The target was a SinR family protein from a termite gut metagenome, possibly a single domain of it.

Target sequence: MLYQIIYELKNSQKDYFAFFQALKTLGETNQFMNNAWFIFSSSSEKDIYDSLKKHLDDGDHIFVSLIEKRNNLQGWLASSSVEWLNKHR

Starting nanobody, numbered sequentially along the chain: QVQLQESGGGLVQAGGSLRLSCAASGTIGGIYQMGWYRQAPGKERELVASIILKYYINYADSVKGRFTISRDNAKNTVYLQMNSLKPEDTAVYYCAVRDGSSASPTDSKTYWGQGTQVTVSS

Folding the sequences together gives this model.
Amino acid sequence: MLYQIIYELKNSQKDYFAFFQALKTLGETNQFMNNAWFIFSSSSEKDIYDSLKKHLDDGDHIFVSLIEKRNNLQGWLASSSVEWLNKHR
Amino acid sequence: QVQLQESGGGLVQAGGSLRLSCAASGTIGGIYQMGWYRQAPGKERELVASIILKYYINYADSVKGRFTISRDNAKNTVYLQMNSLKPEDTAVYYCAVRDGSSASPTDSKTYWGQGTQVTVSS
Repeated sequence: MLYQIIYELKNSQKDYFAFFQALKTLGETNQFMNNAWFIFSSSSEKDIYDSLKKHLDDGDHIFVSLIEKRNNLQGWLASSSVEWLNKHR
Repeated sequence: QVQLQESGGGLVQAGGSLRLSCAASGTIGGIYQMGWYRQAPGKERELVASIILKYYINYADSVKGRFTISRDNAKNTVYLQMNSLKPEDTAVYYCAVRDGSSASPTDSKTYWGQGTQVTVSS
């Protein structure tokens, strides 16, 4: 299943290393914007959310959404991210 | 093992600029963070700037807008461009690399350089 993940990291004093470590281990990944990733995983959106949320503060924001093959998409991304997306749809 | 070689420190007048470099040799696997810390005499070592992967960057409030961290992954090298230097920036600057090849964050290991002196005269 293909997911997009969008976040805001608001705490300049927090060490977010574990959050990025968790992102990289969820499945095949592509960071397509500064605060946005595609993830290809067999996990549910709730399991992905729970895995990531535990590394965040209450003031941080995160949004996880499933990209189904039938969903229409439109965007303008780096060619490597477009290629990655097309390979995993 | 990872070894770090810092360069680019020195003496500069206030308002001036310096560029620090740190080349890492050896094997760094997995997710890794590179960064710069500094320690002035009689003070604790503090974070100046860090970069995780190629996109997430964090700066100390005291250097935001004046310092820029960047990395060249092909050379395993991190840079710190320091502009608008002030006497309070005087310190020994240390390069650091944290290797996140382990599945557990508590197993990550930090490697430190020997430090390079930056002295900013008024």

All structures and changes in binding were predicted, and none was measured.

After I31->F + Y56->F in the first trial, the binder was predicted to bind about as before, and the starting design was kept. Binder I31, in CDR1, had rested against target F17, Q21 and K24, and binder Y56, in CDR2, against target L9, Y16 and F20. The variant could not be placed reliably on the target, so what the phenylalanines touched remained unknown.

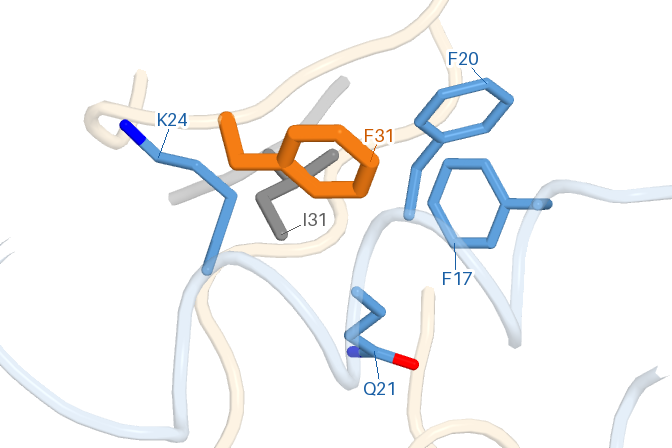
I31->F near target F17, F20, Q21 and K24, with the old side chain gray, the new one orange and the target's residues blue. Throughout, dashed lines are the polar contacts of just the one model drawn; the description keeps to bonds found in a majority of the models.

With Q33->K + L53->N + G100->L + S104->F, the binder was expected to bind less tightly. Binder Q33 had lain against target F17, and the backbone of binder G100 had hydrogen-bonded to target Q21. Binder S104 had only grazed that glutamine, and L53 had no lasting contact. The new binding arrangement was uncertain, and no single change could be blamed.

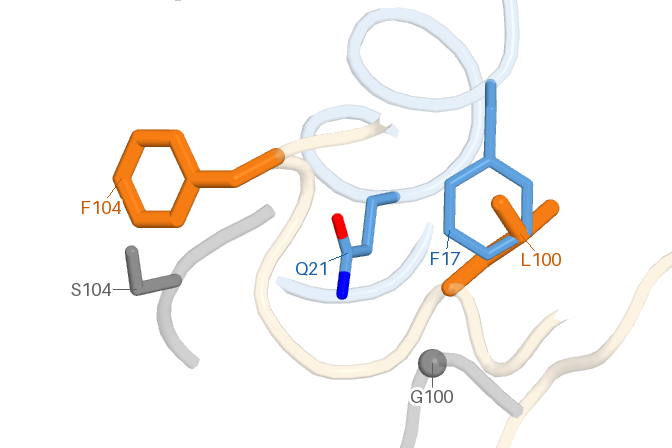
G100->L + S104->F near target F17 and Q21, with the variant laid onto the earlier design's pose.

The next trial took Q33->F alone, which was predicted to improve binding greatly. The glutamine in CDR1 had touched target F17, while the phenylalanine reached both F17 and D15. An aromatic ring probably covered the target's F17 better than a polar amide could. Binder I31 also gained target F20, and framework L47 met target Q13 through packing and a backbone hydrogen bond, although binder G100 lost its bond to target Q21. This became the best design so far.

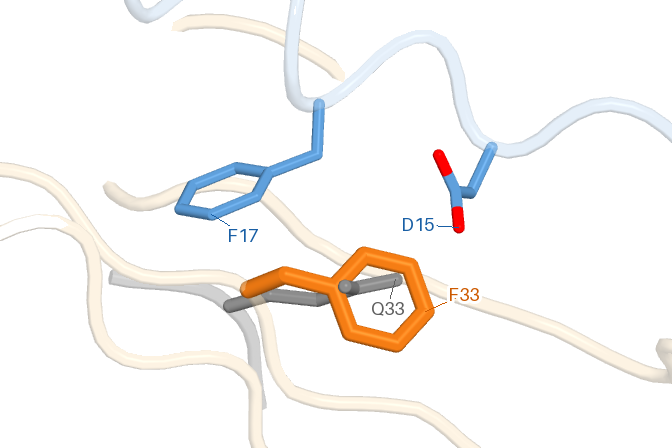
Q33->F beside target D15 and F17.

After L53->D + P105->A, the binder was predicted to bind tighter, and both changes were carried forward. Binder position 53, in CDR2, held no steady contact with either side chain. In CDR3, P105 had leaned on target Q21, and the alanine touched A18 as well. Removing proline's rigid ring may have let the loop settle against that helix, though the two changes were not tested separately.

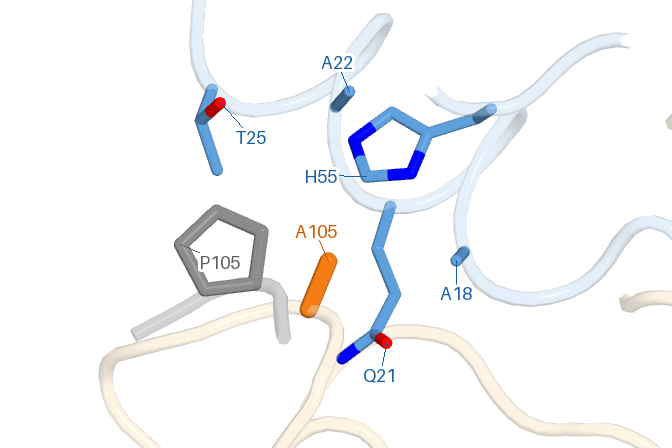
P105->A with target A18, Q21, A22, T25 and H55.

With I31->L + Y59->L + D99->V + S102->L, the binder was expected to bind more tightly, and this became the best design so far. Binder L31 kept the isoleucine's contacts with target F17, F20 and Q21, while binder positions 59 and 99 still only brushed the target. Binder S102 had lacked a stable contact, but the leucine lay against target K24, whose long side chain offers nonpolar surface.

Framework Y37 and D61 also gained hydrogen bonds to target D15 and S12, respectively, while packing was lost between binder L47 and target Q13 and between binder A105 and target A18. Credit belonged to the set as a whole.

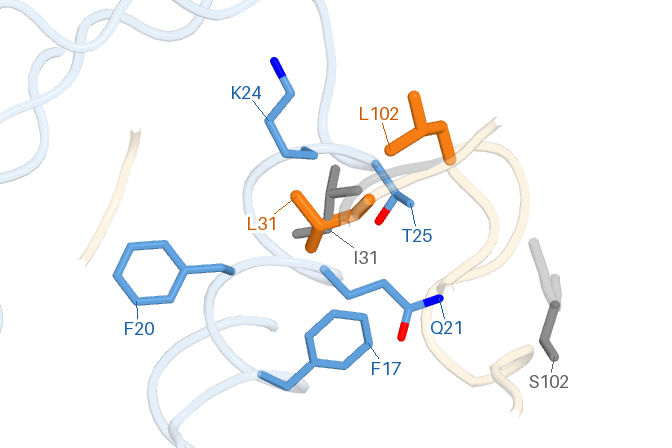
I31->L + S102->L near target F17, F20, Q21, K24 and T25.

Next came G100->I + A105->P, which was predicted to worsen binding sharply. The binder's isoleucine pressed against target F17 and Q21, which the glycine had only skimmed, but the proline gave up the alanine's contact with target A22. The backbones of binder S101 and S104 lost their hydrogen bonds to target Q21, and binder Y37 lost its bond to target D15. Both changes restrict backbone shape, so CDR3 may have been unable to keep its fit.

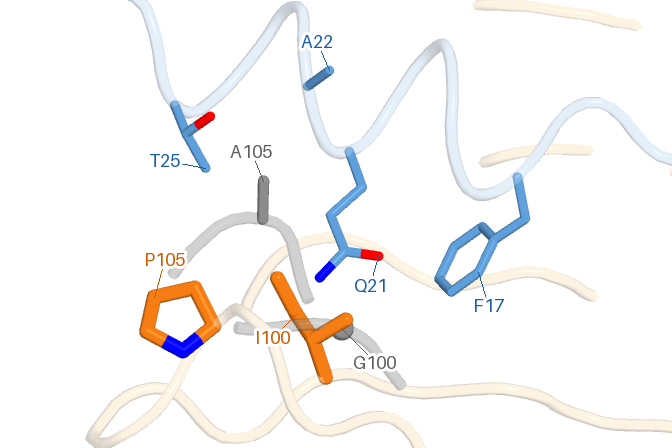
G100->I + A105->P near target F17, Q21, A22 and T25.

After A103->Y + S108->Y, the binder was predicted to bind more loosely. In its CDR3, Y108 settled against target F17, which the serine had scarcely reached, while Y103 lost the alanine's faint contact with target T25. Binder A105 gained target Q21, but binder L102 left target K24 and the backbone of binder D107 lost its hydrogen bond to target Q21. The bulky rings may have disturbed the loop more than the added packing could repay.

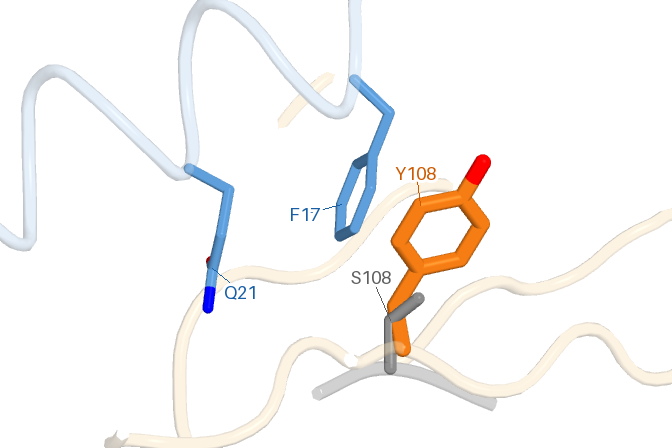
S108->Y near target F17 and Q21.

With R98->S, the binder was expected to bind far less tightly. This CDR3 arginine had formed a salt bridge with target D15 and lain along target F17. Serine has neither the charge nor the reach for those roles, a likely reason for the loss, although the variant's position on the target was uncertain.

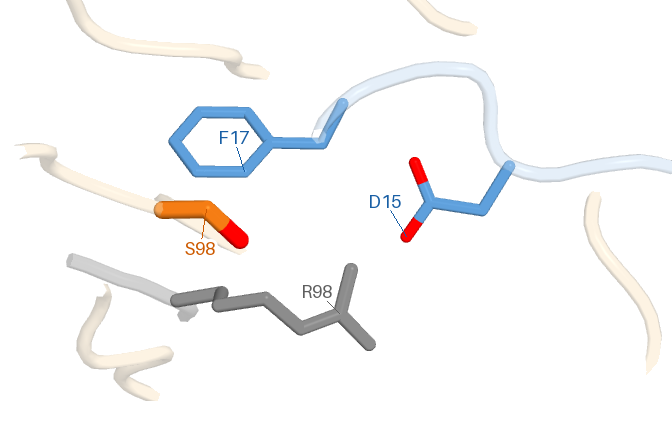
R98->S near target D15 and F17.

The combination Y55->F + S101->G + L102->A + T106->S was predicted to weaken binding. In the binder's CDR2, F55 kept the tyrosine's packing against target F20, K24, Q31 and W37 and its backbone hydrogen bond to Q31, but had no hydroxyl to bond to K24. Binder G101 lost the backbone bond to target Q21, A102 no longer reached target K24, and S106 lost a marginal touch on target Q21. Framework bonds to target D15 and S12 also went. These small losses probably outweighed some new packing elsewhere.

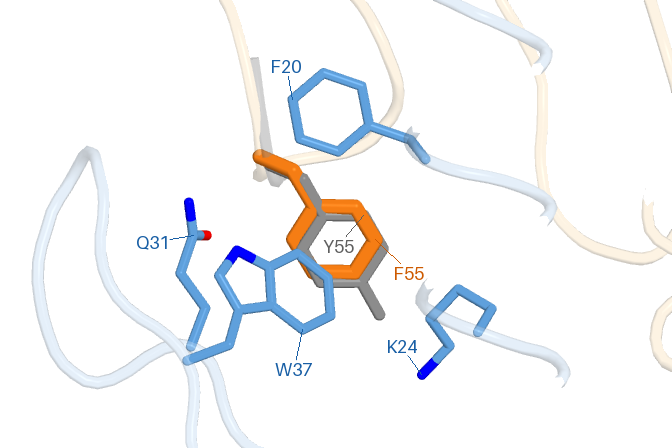
Y55->F with target F20, K24, Q31 and W37.

After Y56->F alone, computed binding stayed about as before, and the best design so far kept its tyrosine. Either ring nestled against target L9, Y16 and F20, suggesting that the hydroxyl contributed little here. Binder N58 gained hydrogen bonds to the backbone of target N11 and K14, and binder L47 regained packing with target Q13, without a clear predicted benefit.

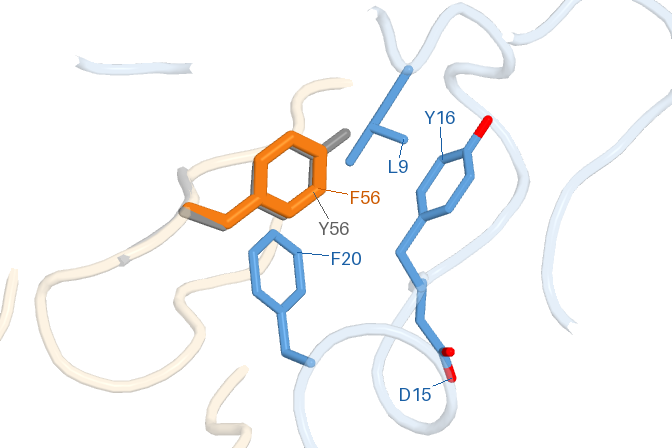
Y56->F with target L9, D15, Y16 and F20.

With I52->L + Y55->F + L59->T + S104->P, the binder was expected to bind much less tightly. Binder L52 touched target F17 and F20 as the isoleucine had, and position 59 stayed at the fringe near target S12. Binder F55 again lacked the hydrogen bond to target K24, and P104 lost the serine's backbone bond to target Q21. Proline has no backbone NH and may also have bent the loop. Framework bonds to target D15 and S12 disappeared too, leaving several possible causes.

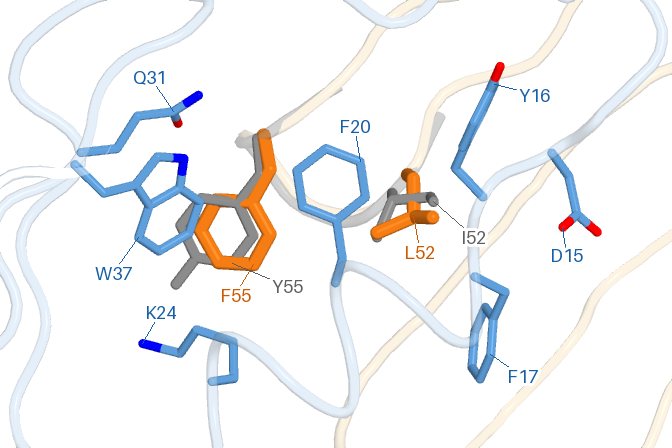
Y55->F + I52->L with target D15, Y16, F17, F20, K24, Q31 and W37.

Another trial took Y55->R alone, which was predicted to worsen binding greatly. The binder's arginine touched and hydrogen-bonded to target Q31, but abandoned the tyrosine's contacts with target F20, K24 and W37. A new salt bridge from binder D53 to target K24 did not compensate. The aromatic patch probably needed a broad ring, and a positive charge may have sat poorly near the lysine.

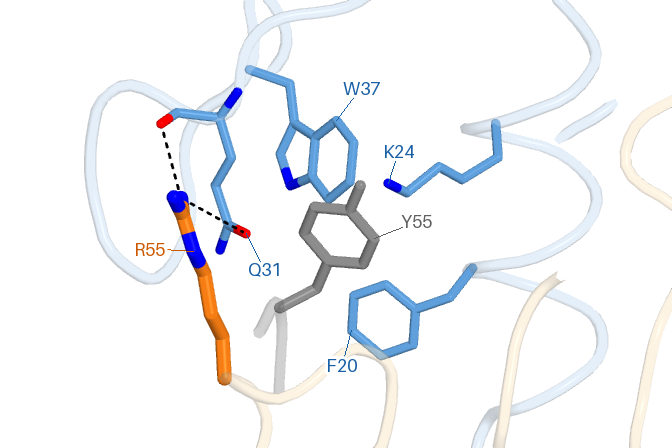
Y55->R with target F20, K24, Q31 and W37.

After Y32->D + I52->R + A103->V + S108->T, the binder was predicted to bind far more loosely. Binder positions 32, 103 and 108 had made only glancing contacts, whereas I52 had sat against target F17 and F20. A charge facing those rings was a plausible cause, but the changes came together and yielded no trustworthy model of the complex.

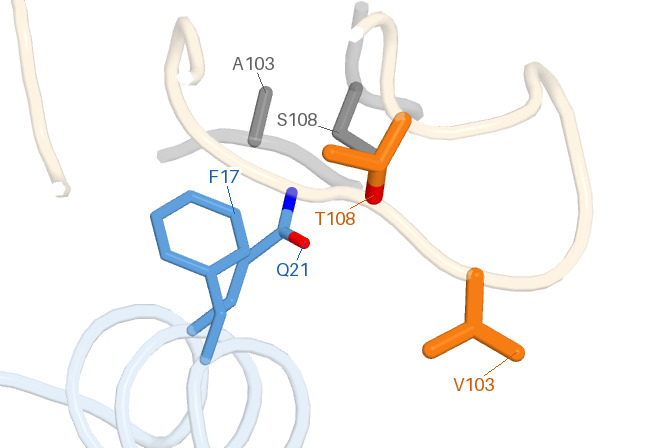
A103->V + S108->T near target F17 and Q21, with the variant laid onto the earlier design's pose.

With L31->P + F33->L, the binder was expected to bind much less tightly. Binder P31 kept target F17 but lost the leucine's contacts with F20 and Q21. Binder L33 still reached target D15 and F17, though with a smaller, nonaromatic side chain. Backbone hydrogen bonds from the framework to target Q13 and S12 also vanished. Together the changes probably left the target's phenylalanines less well covered.

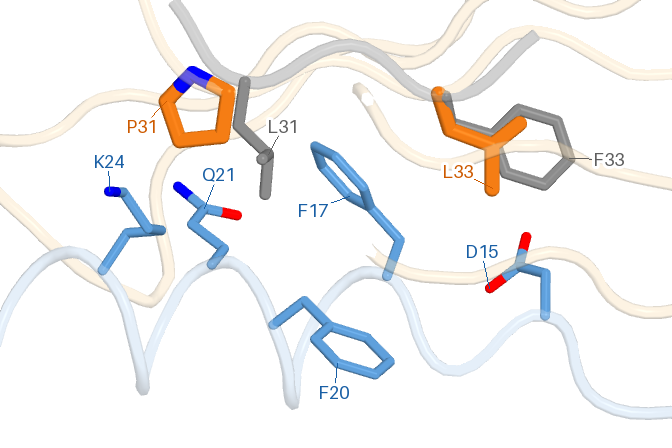
L31->P + F33->L with target D15, F17, F20, Q21 and K24.

The single change R98->Y was predicted to weaken binding severely. Tyrosine could in principle lie against target F17 as the binder's arginine had, but could not replace the salt bridge to target D15. The variant had no dependable placement. Since both a small and a large neutral residue fared badly, the positive charge probably mattered.

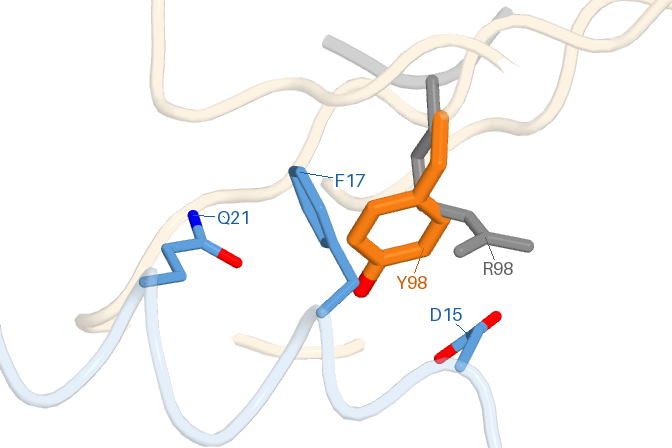
R98->Y near target D15, F17 and Q21, with the variant laid onto the earlier design's pose.

After I52->R alone, modelled binding was far looser. A long, charged side chain replaced a compact hydrophobic one facing target F17 and F20, where it would probably be costly to bury. The new contacts could not be established, but this change was enough by itself to cause a large predicted loss.

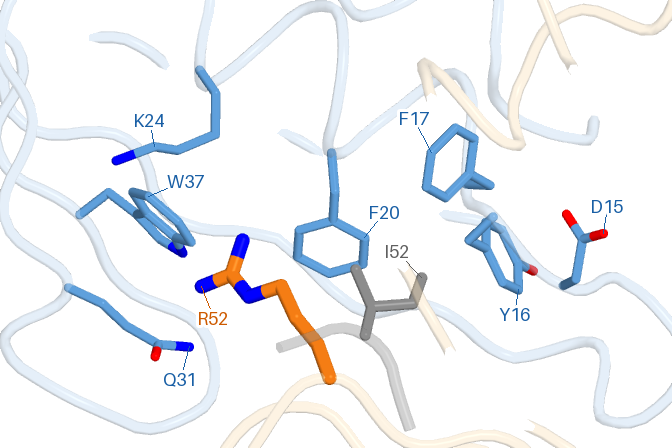
I52->R near target Y16, F17 and F20, with the variant laid onto the earlier design's pose.

With L31->Q + L102->F, the binder was expected to bind far less tightly. Binder Q31 only skimmed target F17, F20 and Q21, which the leucine had fitted against, along with K24. Binder F102 left target K24 and merely grazed T25. A polar amide probably suited the aromatic patch poorly, and the ring at 102 failed to reproduce leucine's fit, but their shares could not be separated.

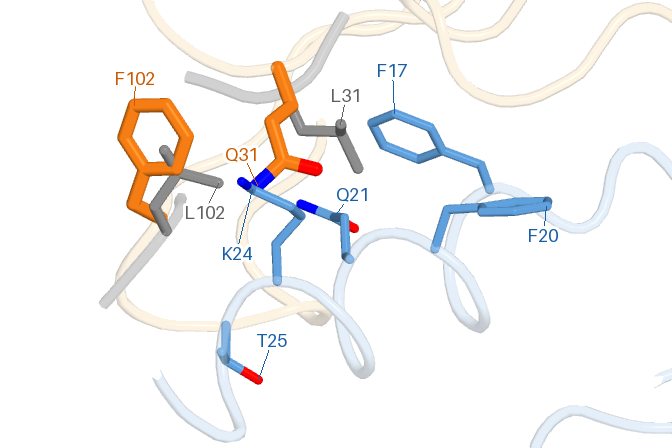
L31->Q + L102->F with target F17, F20, Q21, K24 and T25.

The set I52->L + Y55->F + L102->E + A105->P was predicted to worsen binding greatly. Binder L52 and F55 retained their packing partners, but F55 lacked the hydrogen bond to target K24. Binder E102 lost the leucine's contact with that lysine and formed no salt bridge, despite the opposite charges. Binder P105 left target A22, and framework Y37 and D61 lost their bonds to target D15 and S12. The damage was probably spread over several sites.

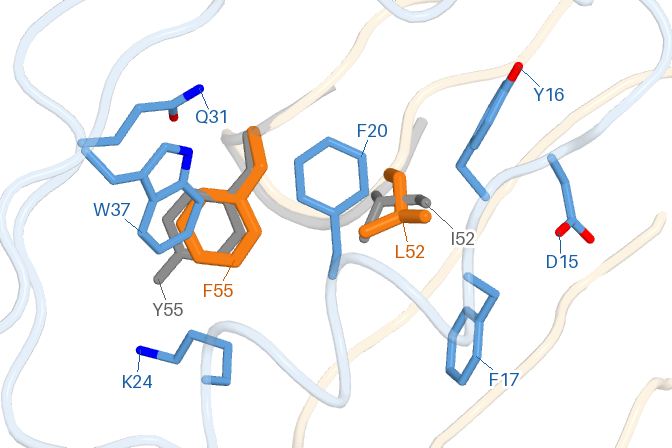
Y55->F + I52->L with target D15, Y16, F17, F20, K24, Q31 and W37.

After Y55->D, the binder was predicted to bind far more loosely. Its aspartate made a salt bridge with target K24, kept the backbone hydrogen bond to target Q31 and still touched F20 and W37, but lost the tyrosine's packing against K24 and Q31. Charge pairing apparently could not replace the ring, perhaps because a carboxylate is costly to strip of water beside aromatic residues.

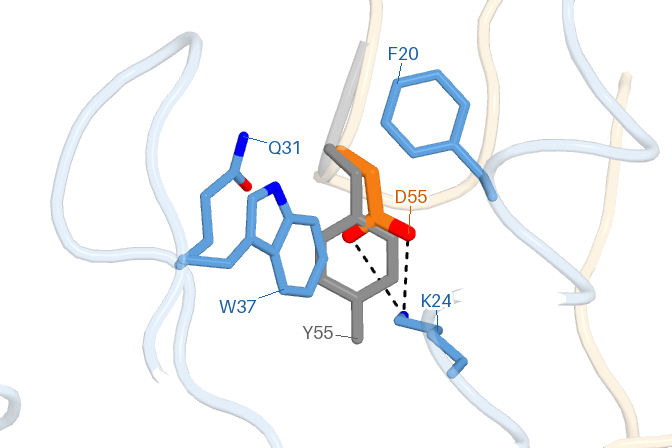
Y55->D with target F20, K24, Q31 and W37.

The best design overall came from the fifth trial and carried I31->L + Q33->F + L53->D + Y59->L + D99->V + S102->L + P105->A. It was predicted to bind far better than the start, with a confidently modelled interface.

Final sequence: QVQLQESGGGLVQAGGSLRLSCAASGTIGGLYFMGWYRQAPGKERELVASIIDKYYINLADSVKGRFTISRDNAKNTVYLQMNSLKPEDTAVYYCAVRVGSLASATDSKTYWGQGTQVTVSS

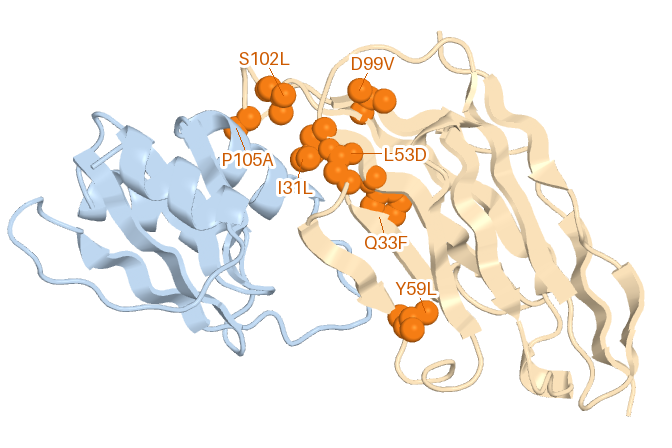
The whole final complex, with the target pale blue, the binder pale orange and the side chains that differ from the start as orange spheres.

The predictions favored hydrophobic cover for target F17 and F20, supplied by leucine at binder position 31, isoleucine at 52 and phenylalanine at 33, the only change shown to help on its own. They favored arginine at binder 98 opposite target D15, tyrosine at binder 55 against target F20, K24, Q31 and W37, and either tyrosine or phenylalanine at binder 56 against target L9, Y16 and F20.

Around that core, the favored design placed L102 against target K24 and A105 against target A22, with CDR3 backbone hydrogen bonds to target Q21 and framework bonds to target S12, Q13 and D15. The predictions argued against arginine at binder 52, a charged residue at 55 and losing R98. Less certainly, since these changes came in groups, they also disfavored glutamine or proline at 31 and added bulk or proline in CDR3.